# Shaping a nanobody against a ferric uptake regulation protein

A tyrosine on a helix of the ferric uptake regulation protein from Alcanivoracaceae offers a binder both a ring to lean on and a hydroxyl for hydrogen bonding. Here a nanobody is mutated against the surface around it.

Target: MADNREAQLDIAQRRCEARGLRLTPQRRQVMALLLGHEAPVSAYDLLDELQREHQPGAKPPTIYRALDFLVSAGLAHRLASTNRYLACDHLACDHGHEAGTLFLVCDECGVVREAPMDSPLRRQLNRSLDREGFHADAQPLEMHGRCDRCG

Starting nanobody: QVQLVESGGGLVQAGGSLRLSCAASGLTGGIELMGWFRQAPGKEREFVAAINGDGRTYYADSVKGRFTISRDNSKNTQYLQMNSLKPEDTAVYYCAALVFGRSGSGGLTEYWGQGTQVTVSS

The structures are computed, and each mutation's effect is inferred from a model's rating of the interface rather than measured. Each mutant is compared with the template, the best design so far. Numbering is sequential along each chain and follows no antibody scheme. Target residues are labelled as such, starting with that tyrosine, target Y44; all others are the nanobody's.

## N to K at position 52, G to S at position 53

In CDR2, N52 hydrogen-bonds to target Y44 and G53 grazes it. What do larger side chains do here?

Result: Predicted affinity falls, and the template stays. The mutant has no reliable pose, so crowding near the tyrosine is only a possibility.

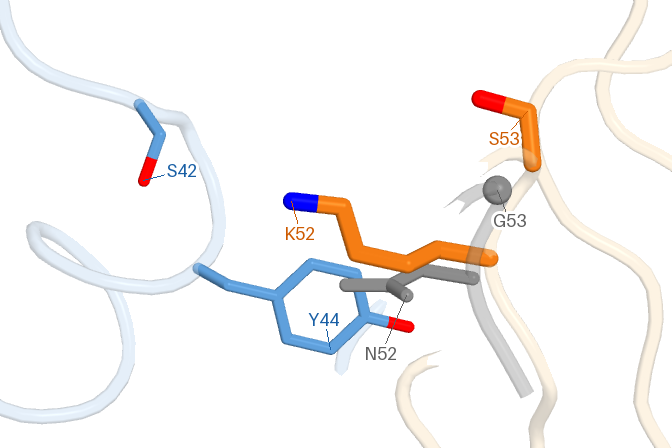
N to K at position 52 and G to S at position 53 near target S42 and Y44, with old side chains gray, new ones orange and target residues blue. Dashes in these pictures mark polar contacts in a single prediction; the text follows the consensus of the predictions, so the two can differ.

## G to P at position 104, S to G at position 105

Neither CDR3 residue steadily touches the target. Does altering the loop's flexibility matter?

Result: Predicted binding is essentially unchanged, and neither mutation is kept. G106 gains a backbone hydrogen bond to target R78 while L108 loses one to target D68, perhaps an even trade.

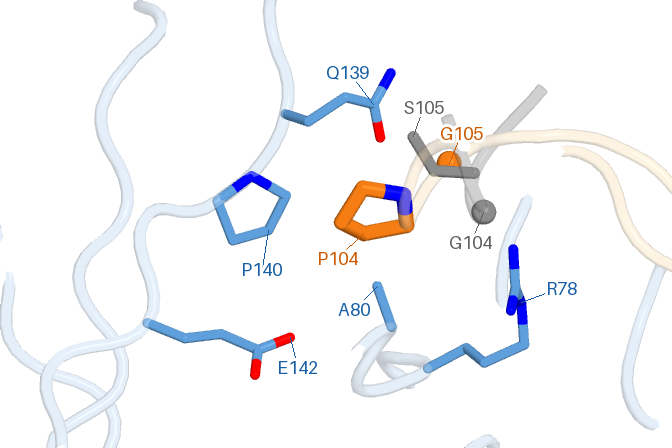
G to P at position 104 and S to G at position 105 near target R78 and Q139.

## F to L at position 100, G to P at position 101, G to R at position 107

F100 rests on target R78, G101 has no steady partner, and G107 brushes target D68. How does this CDR3 fare?

Result: The modelled interaction gets stronger, and this becomes the template. L100 meets target R78 and N83, while R107 forms a salt bridge with target D68 and touches target S72. Backbone hydrogen bonds link P101 and S103 to target R78, and G104 to target Q139. Charge pairing and a stiffer loop may both help, but no mutation is isolated.

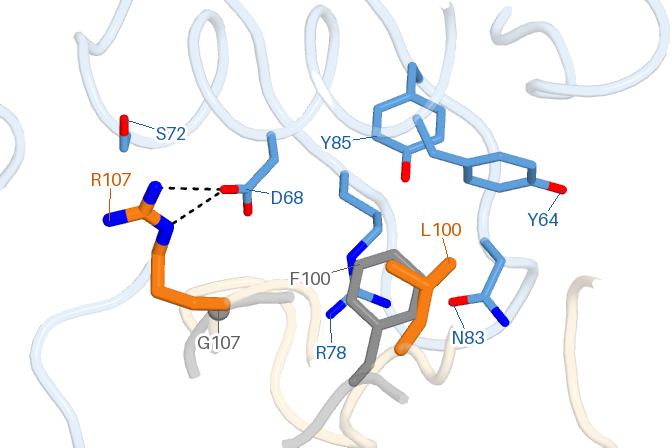
F to L at position 100 and G to R at position 107 near target D68, S72, R78 and N83.

## D to F at position 54, L to E at position 98

D54 lies against target Y44, and L98 against target P61 and Y64. What if one loses a charge and the other gains one?

Result: Predicted affinity falls sharply, and both mutations are dropped. No dependable pose emerges. Burying glutamate against nonpolar rings could be costly, though F54 may contribute.

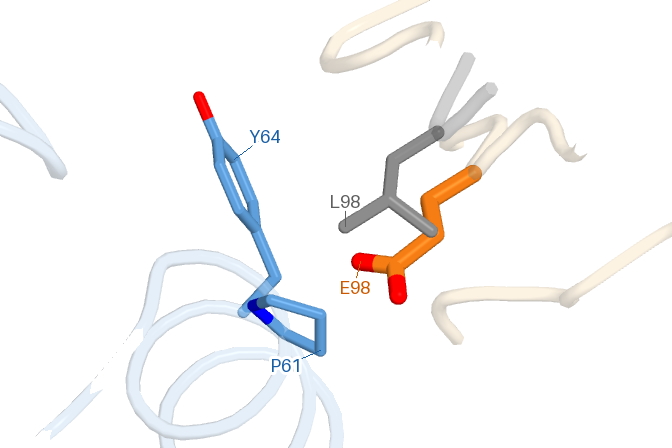
L to E at position 98 near target P61 and Y64.

## N to M at position 52, P to E at position 101

N52 touches target Y44, and P101 makes a backbone hydrogen bond to target R78. How do longer, flexible replacements compare?

Result: Predicted binding is greatly reduced, so the template stands. Without a trustworthy pose, contacts cannot explain the loss.

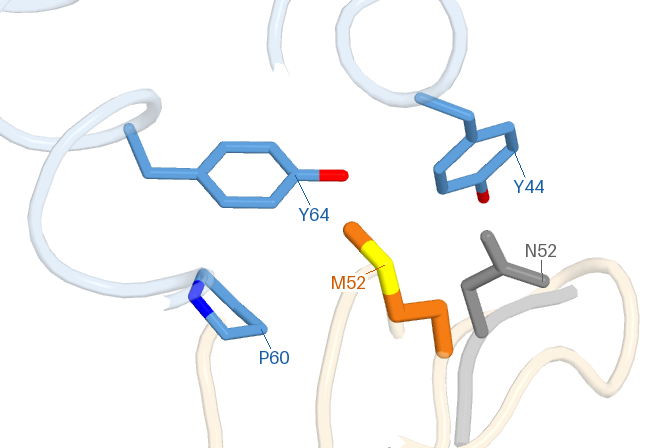
N to M at position 52 near target Y44, P60 and Y64.

## G to T at position 53, P to F at position 101, S to R at position 103

Hydrogen bonds join G53 to target Y44, P101 to target R78, and S103 to target R78 and Q139. What does extra bulk do?

Result: The modelled interaction gets much weaker, and the mutant is discarded. It cannot be placed with confidence; the larger residues may disturb either loop.

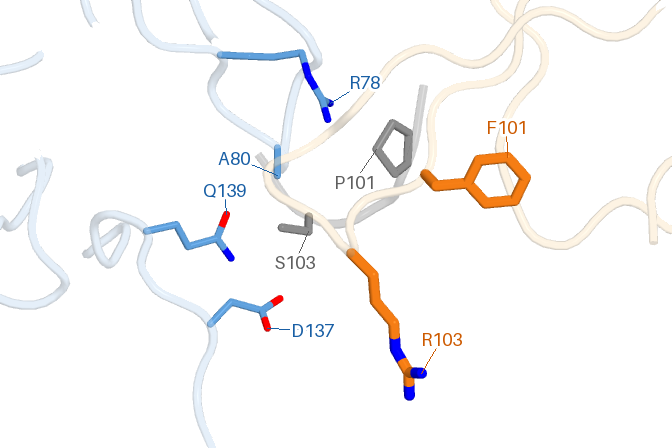
S to R at position 103 and P to F at position 101, laid onto the template's pose near target R78 and Q139.

## R to S at position 102

R102 only skims target A80. Does its long, charged side chain matter?

Result: Predicted affinity holds level, and the template stays. Serine skims the same residue, suggesting that arginine adds little.

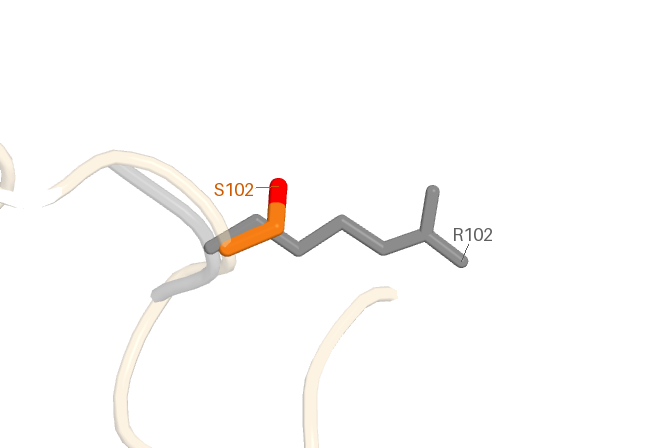
R to S at position 102, with no target residue close enough to draw.

## L to P at position 33, S to R at position 105, L to F at position 108

L33 in CDR1 contacts target P60 and Y64, S105 hydrogen-bonds to target Q139, and L108 sits on target Y64 and D68. What follows from replacing all three?

Result: Predicted binding is reduced, and none is kept. P33 retains its neighbours, but positions 105 and 108 lose their hydrogen bonds to target Q139 and D68, and framework F37 leaves target P61. The fit may suffer in several places.

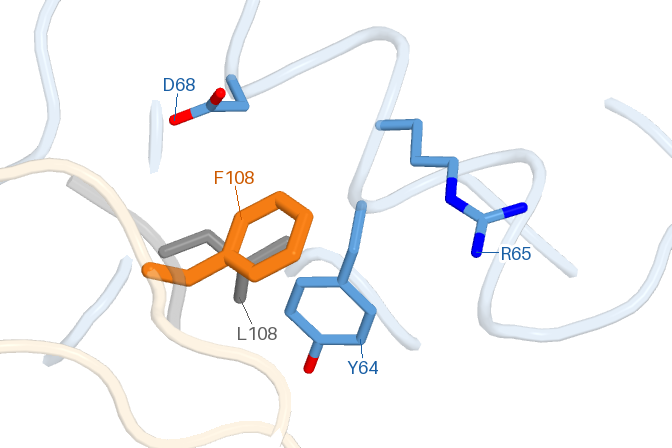
L to F at position 108 near target Y64, R65 and D68.

## G to N at position 53, Y to K at position 58

G53 has a backbone hydrogen bond to target Y44, while Y58 leans on target L47 and P60. How does a more polar CDR2 fare?

Result: Predicted affinity rises, giving a new template. The pose shifts, and K58 lies along target Y44, L47 and P60, taking over the salt bridge to target D48 from R56. N53 grazes target N83, and N52 hydrogen-bonds to target Y64. Lysine's nonpolar stem and charged tip plausibly suit this patch, although N53 may share the credit.

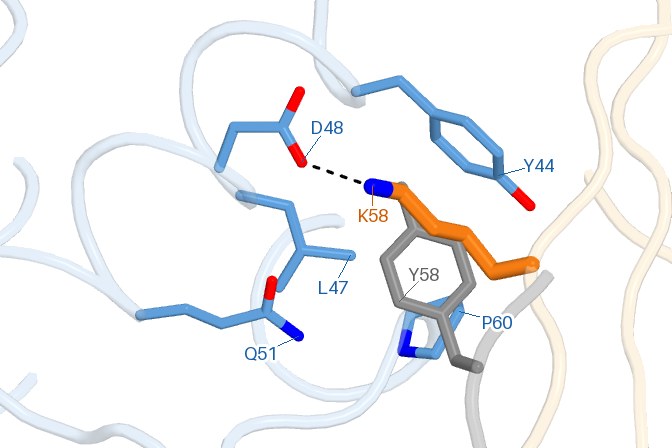
Y to K at position 58 near target Y44, L47, D48 and P60.

## E to Q at position 32

E32 in CDR1 rests against target Y64. Is its charge important?

Result: The modelled interaction is about as strong as before, and E32 stays. Glutamine makes the same contact, so the charge seems dispensable.

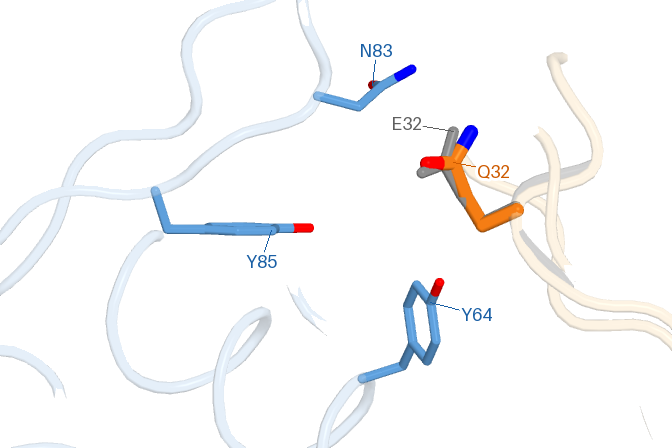
E to Q at position 32 near target Y64, N83 and Y85.

## L to I at position 100

L100 presses against target R78. Does moving its branch point make a difference?

Result: Predicted binding is practically unchanged, so leucine remains. Isoleucine, similar in size and also nonpolar, keeps that contact.

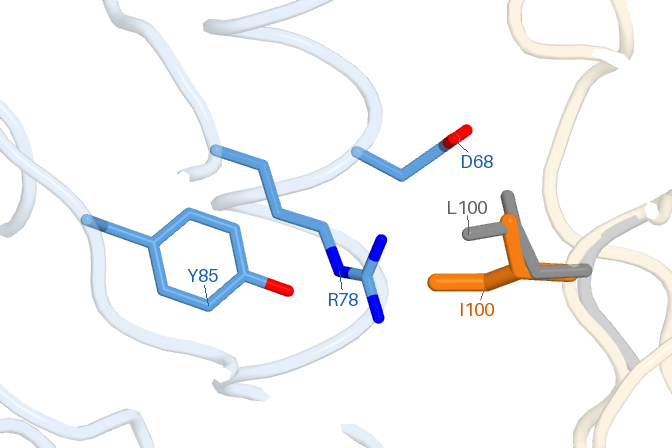
L to I at position 100 near target D68, R78 and Y85.

## L to P at position 100

What happens when proline replaces the same leucine beside target R78?

Result: Predicted affinity falls, and leucine is retained. P100 only just reaches target R78 and N83, and L33 loses target P60 and P61. Proline's short reach or constrained backbone may be responsible.

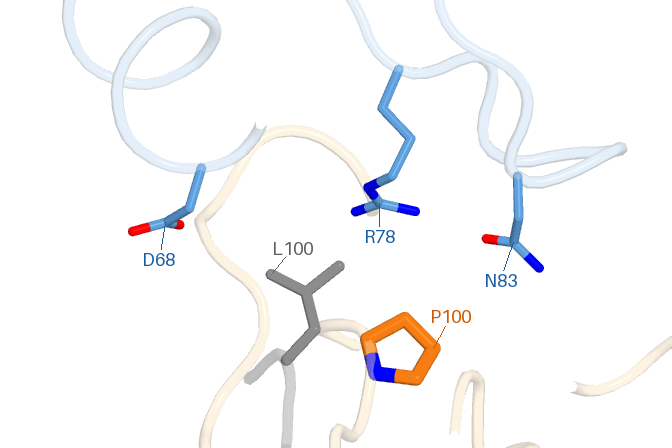
L to P at position 100 near target D68, R78 and N83.

## L to F at position 33, A to L at position 50, T to P at position 57

L33 nestles among target Y44, P60, P61 and Y64, A50 touches target P60, and T57 brushes target Y44. How does this region respond to bulk and rigidity?

Result: The modelled interaction gets far weaker, and the template stands. F33 loses both target prolines, L50 reaches target Y44, and P57 has no steady contact. Crowding is plausible, as is a distorted CDR2.

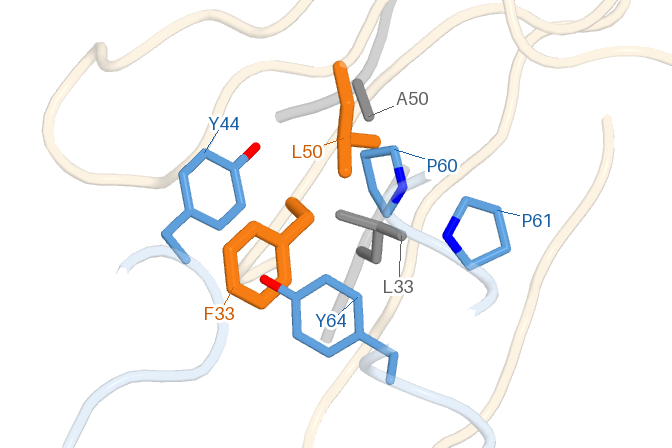
L to F at position 33 and A to L at position 50 near target Y44, P60, P61 and Y64.

## G to K at position 104

G104 lightly touches target Q139. What does a long side chain do here?

Result: Predicted affinity hardly moves, and glycine stays. Lysine settles against target Q139, a contact that apparently adds little.

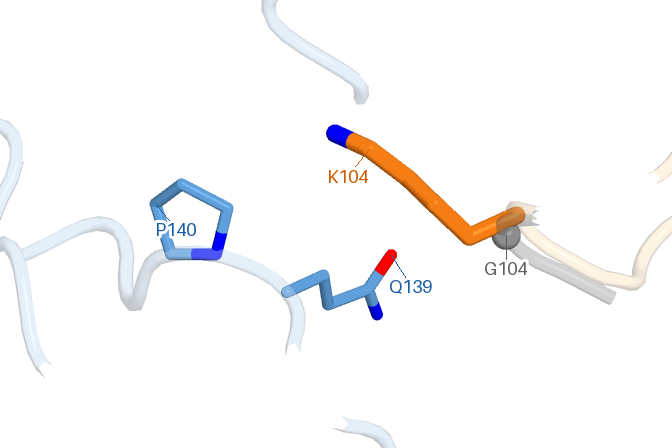
G to K at position 104 near target Q139 and P140.

## E to I at position 32

E32 still lies on target Y64. How does a nonpolar residue compare?

Result: Predicted binding is much the same, and the mutation is not adopted. Isoleucine keeps the contact, as glutamine does, suggesting a tolerant position.

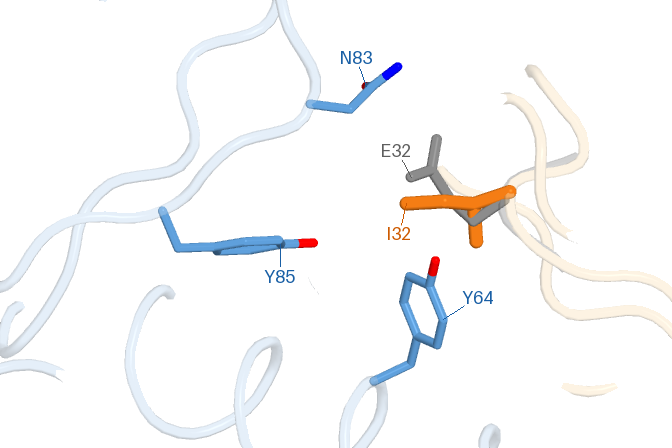
E to I at position 32 near target Y64, N83 and Y85.

## K to W at position 58

K58 spans target Y44, L47 and P60 and pairs with target D48. What comes of trading its charge for a large ring?

Result: Predicted binding is improved, and this mutant becomes the template. The pose shifts, with W58 covering target Y44, L47 and P60 and R56 pairing with target D48. E32 hydrogen-bonds to target Y44, and framework F47 reaches target P61. The broad indole probably covers this patch better than lysine does.

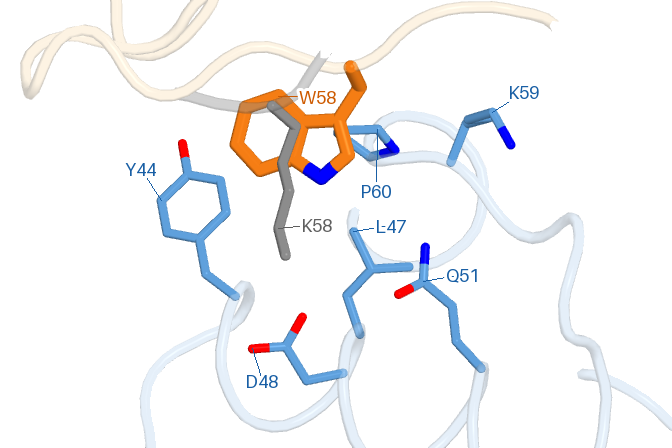
K to W at position 58 near target Y44, L47, D48 and P60.

## R to S at position 56, L to F at position 100, L to F at position 108

R56 pairs with target D48, L100 touches target Y64 and N83, and L108 touches target Y64 and D68. What do less charge and more rings bring?

Result: Predicted affinity falls steeply, and the template is kept. The salt bridge disappears, F100 lies against target R78, and P101 and S103 lose their backbone hydrogen bonds to that arginine. Any of these changes could contribute.

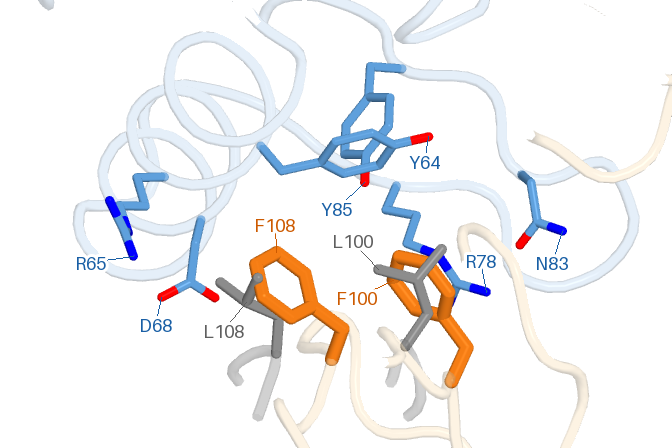
L to F at positions 100 and 108 near target Y64, D68, R78 and N83.

## R to S at position 56, R to S at position 102, G to F at position 104

R56 bridges to target D48, R102 grazes target A80, and G104 skims target V71, R78, A80 and Q139. How does this combination fare?

Result: The modelled interaction gets much weaker, and the mutant is set aside. F104 reaches target H97, Q139 and P140, but S56 has no steady partner and S103 loses its bond to target R78. Since S102 alone is neutral in an earlier template, suspicion falls on the missing salt bridge, without clearing F104.

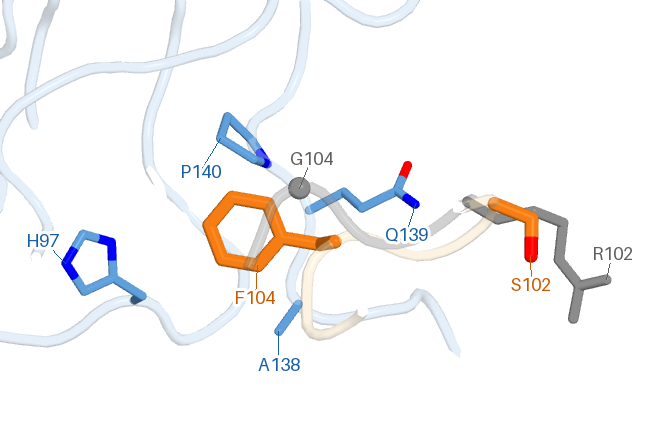
G to F at position 104 and R to S at position 102 near target H97, Q139 and P140, with the template laid onto the new pose.

## What this target wants from a binder

Best design overall: QVQLVESGGGLVQAGGSLRLSCAASGLTGGIELMGWFRQAPGKEREFVAAINNDGRTWYADSVKGRFTISRDNSKNTQYLQMNSLKPEDTAVYYCAALVLPRSGSGRLTEYWGQGTQVTVSS

It carries N53, W58, L100, P101 and R107. Its predicted binding is far better than the starting nanobody's, and its interface is modelled with moderate confidence.

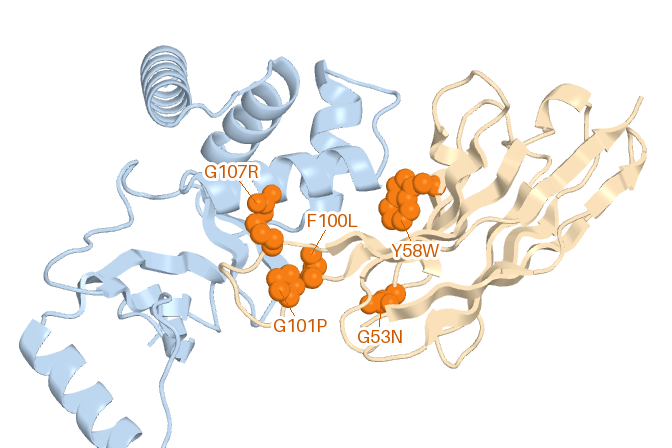
The final complex, with the target pale blue, the nanobody pale orange and side chains that differ from the start as orange spheres.

The predictions favor a nonpolar centre. Tryptophan at position 58, the only gain traced to a single mutation, covers target Y44, L47 and P60. L33, F37 and F47 meet the target's P60 and P61, while L98, L100 and L108 gather around target Y64. Isoleucine also serves at position 100 in an earlier template.

Around this centre, they favor complementary charges: R56 with target D48, R107 with target D68, and the untested E110 with target R65. Compact residues complete the interface, with N52 beside target Y44, P101 and S103 making backbone hydrogen bonds to target R78, and S103 and S105 bonding to target Q139. Positions 32, 102 and 104 tolerate the single mutations tried, without predicted gain.

The predictions disfavor proline at position 100. They also argue against removing R56, charging position 98, lengthening position 52, replacing L33 or P101, and adding bulk at positions 50 or 108, though these warnings all rest on mutants with several mutations.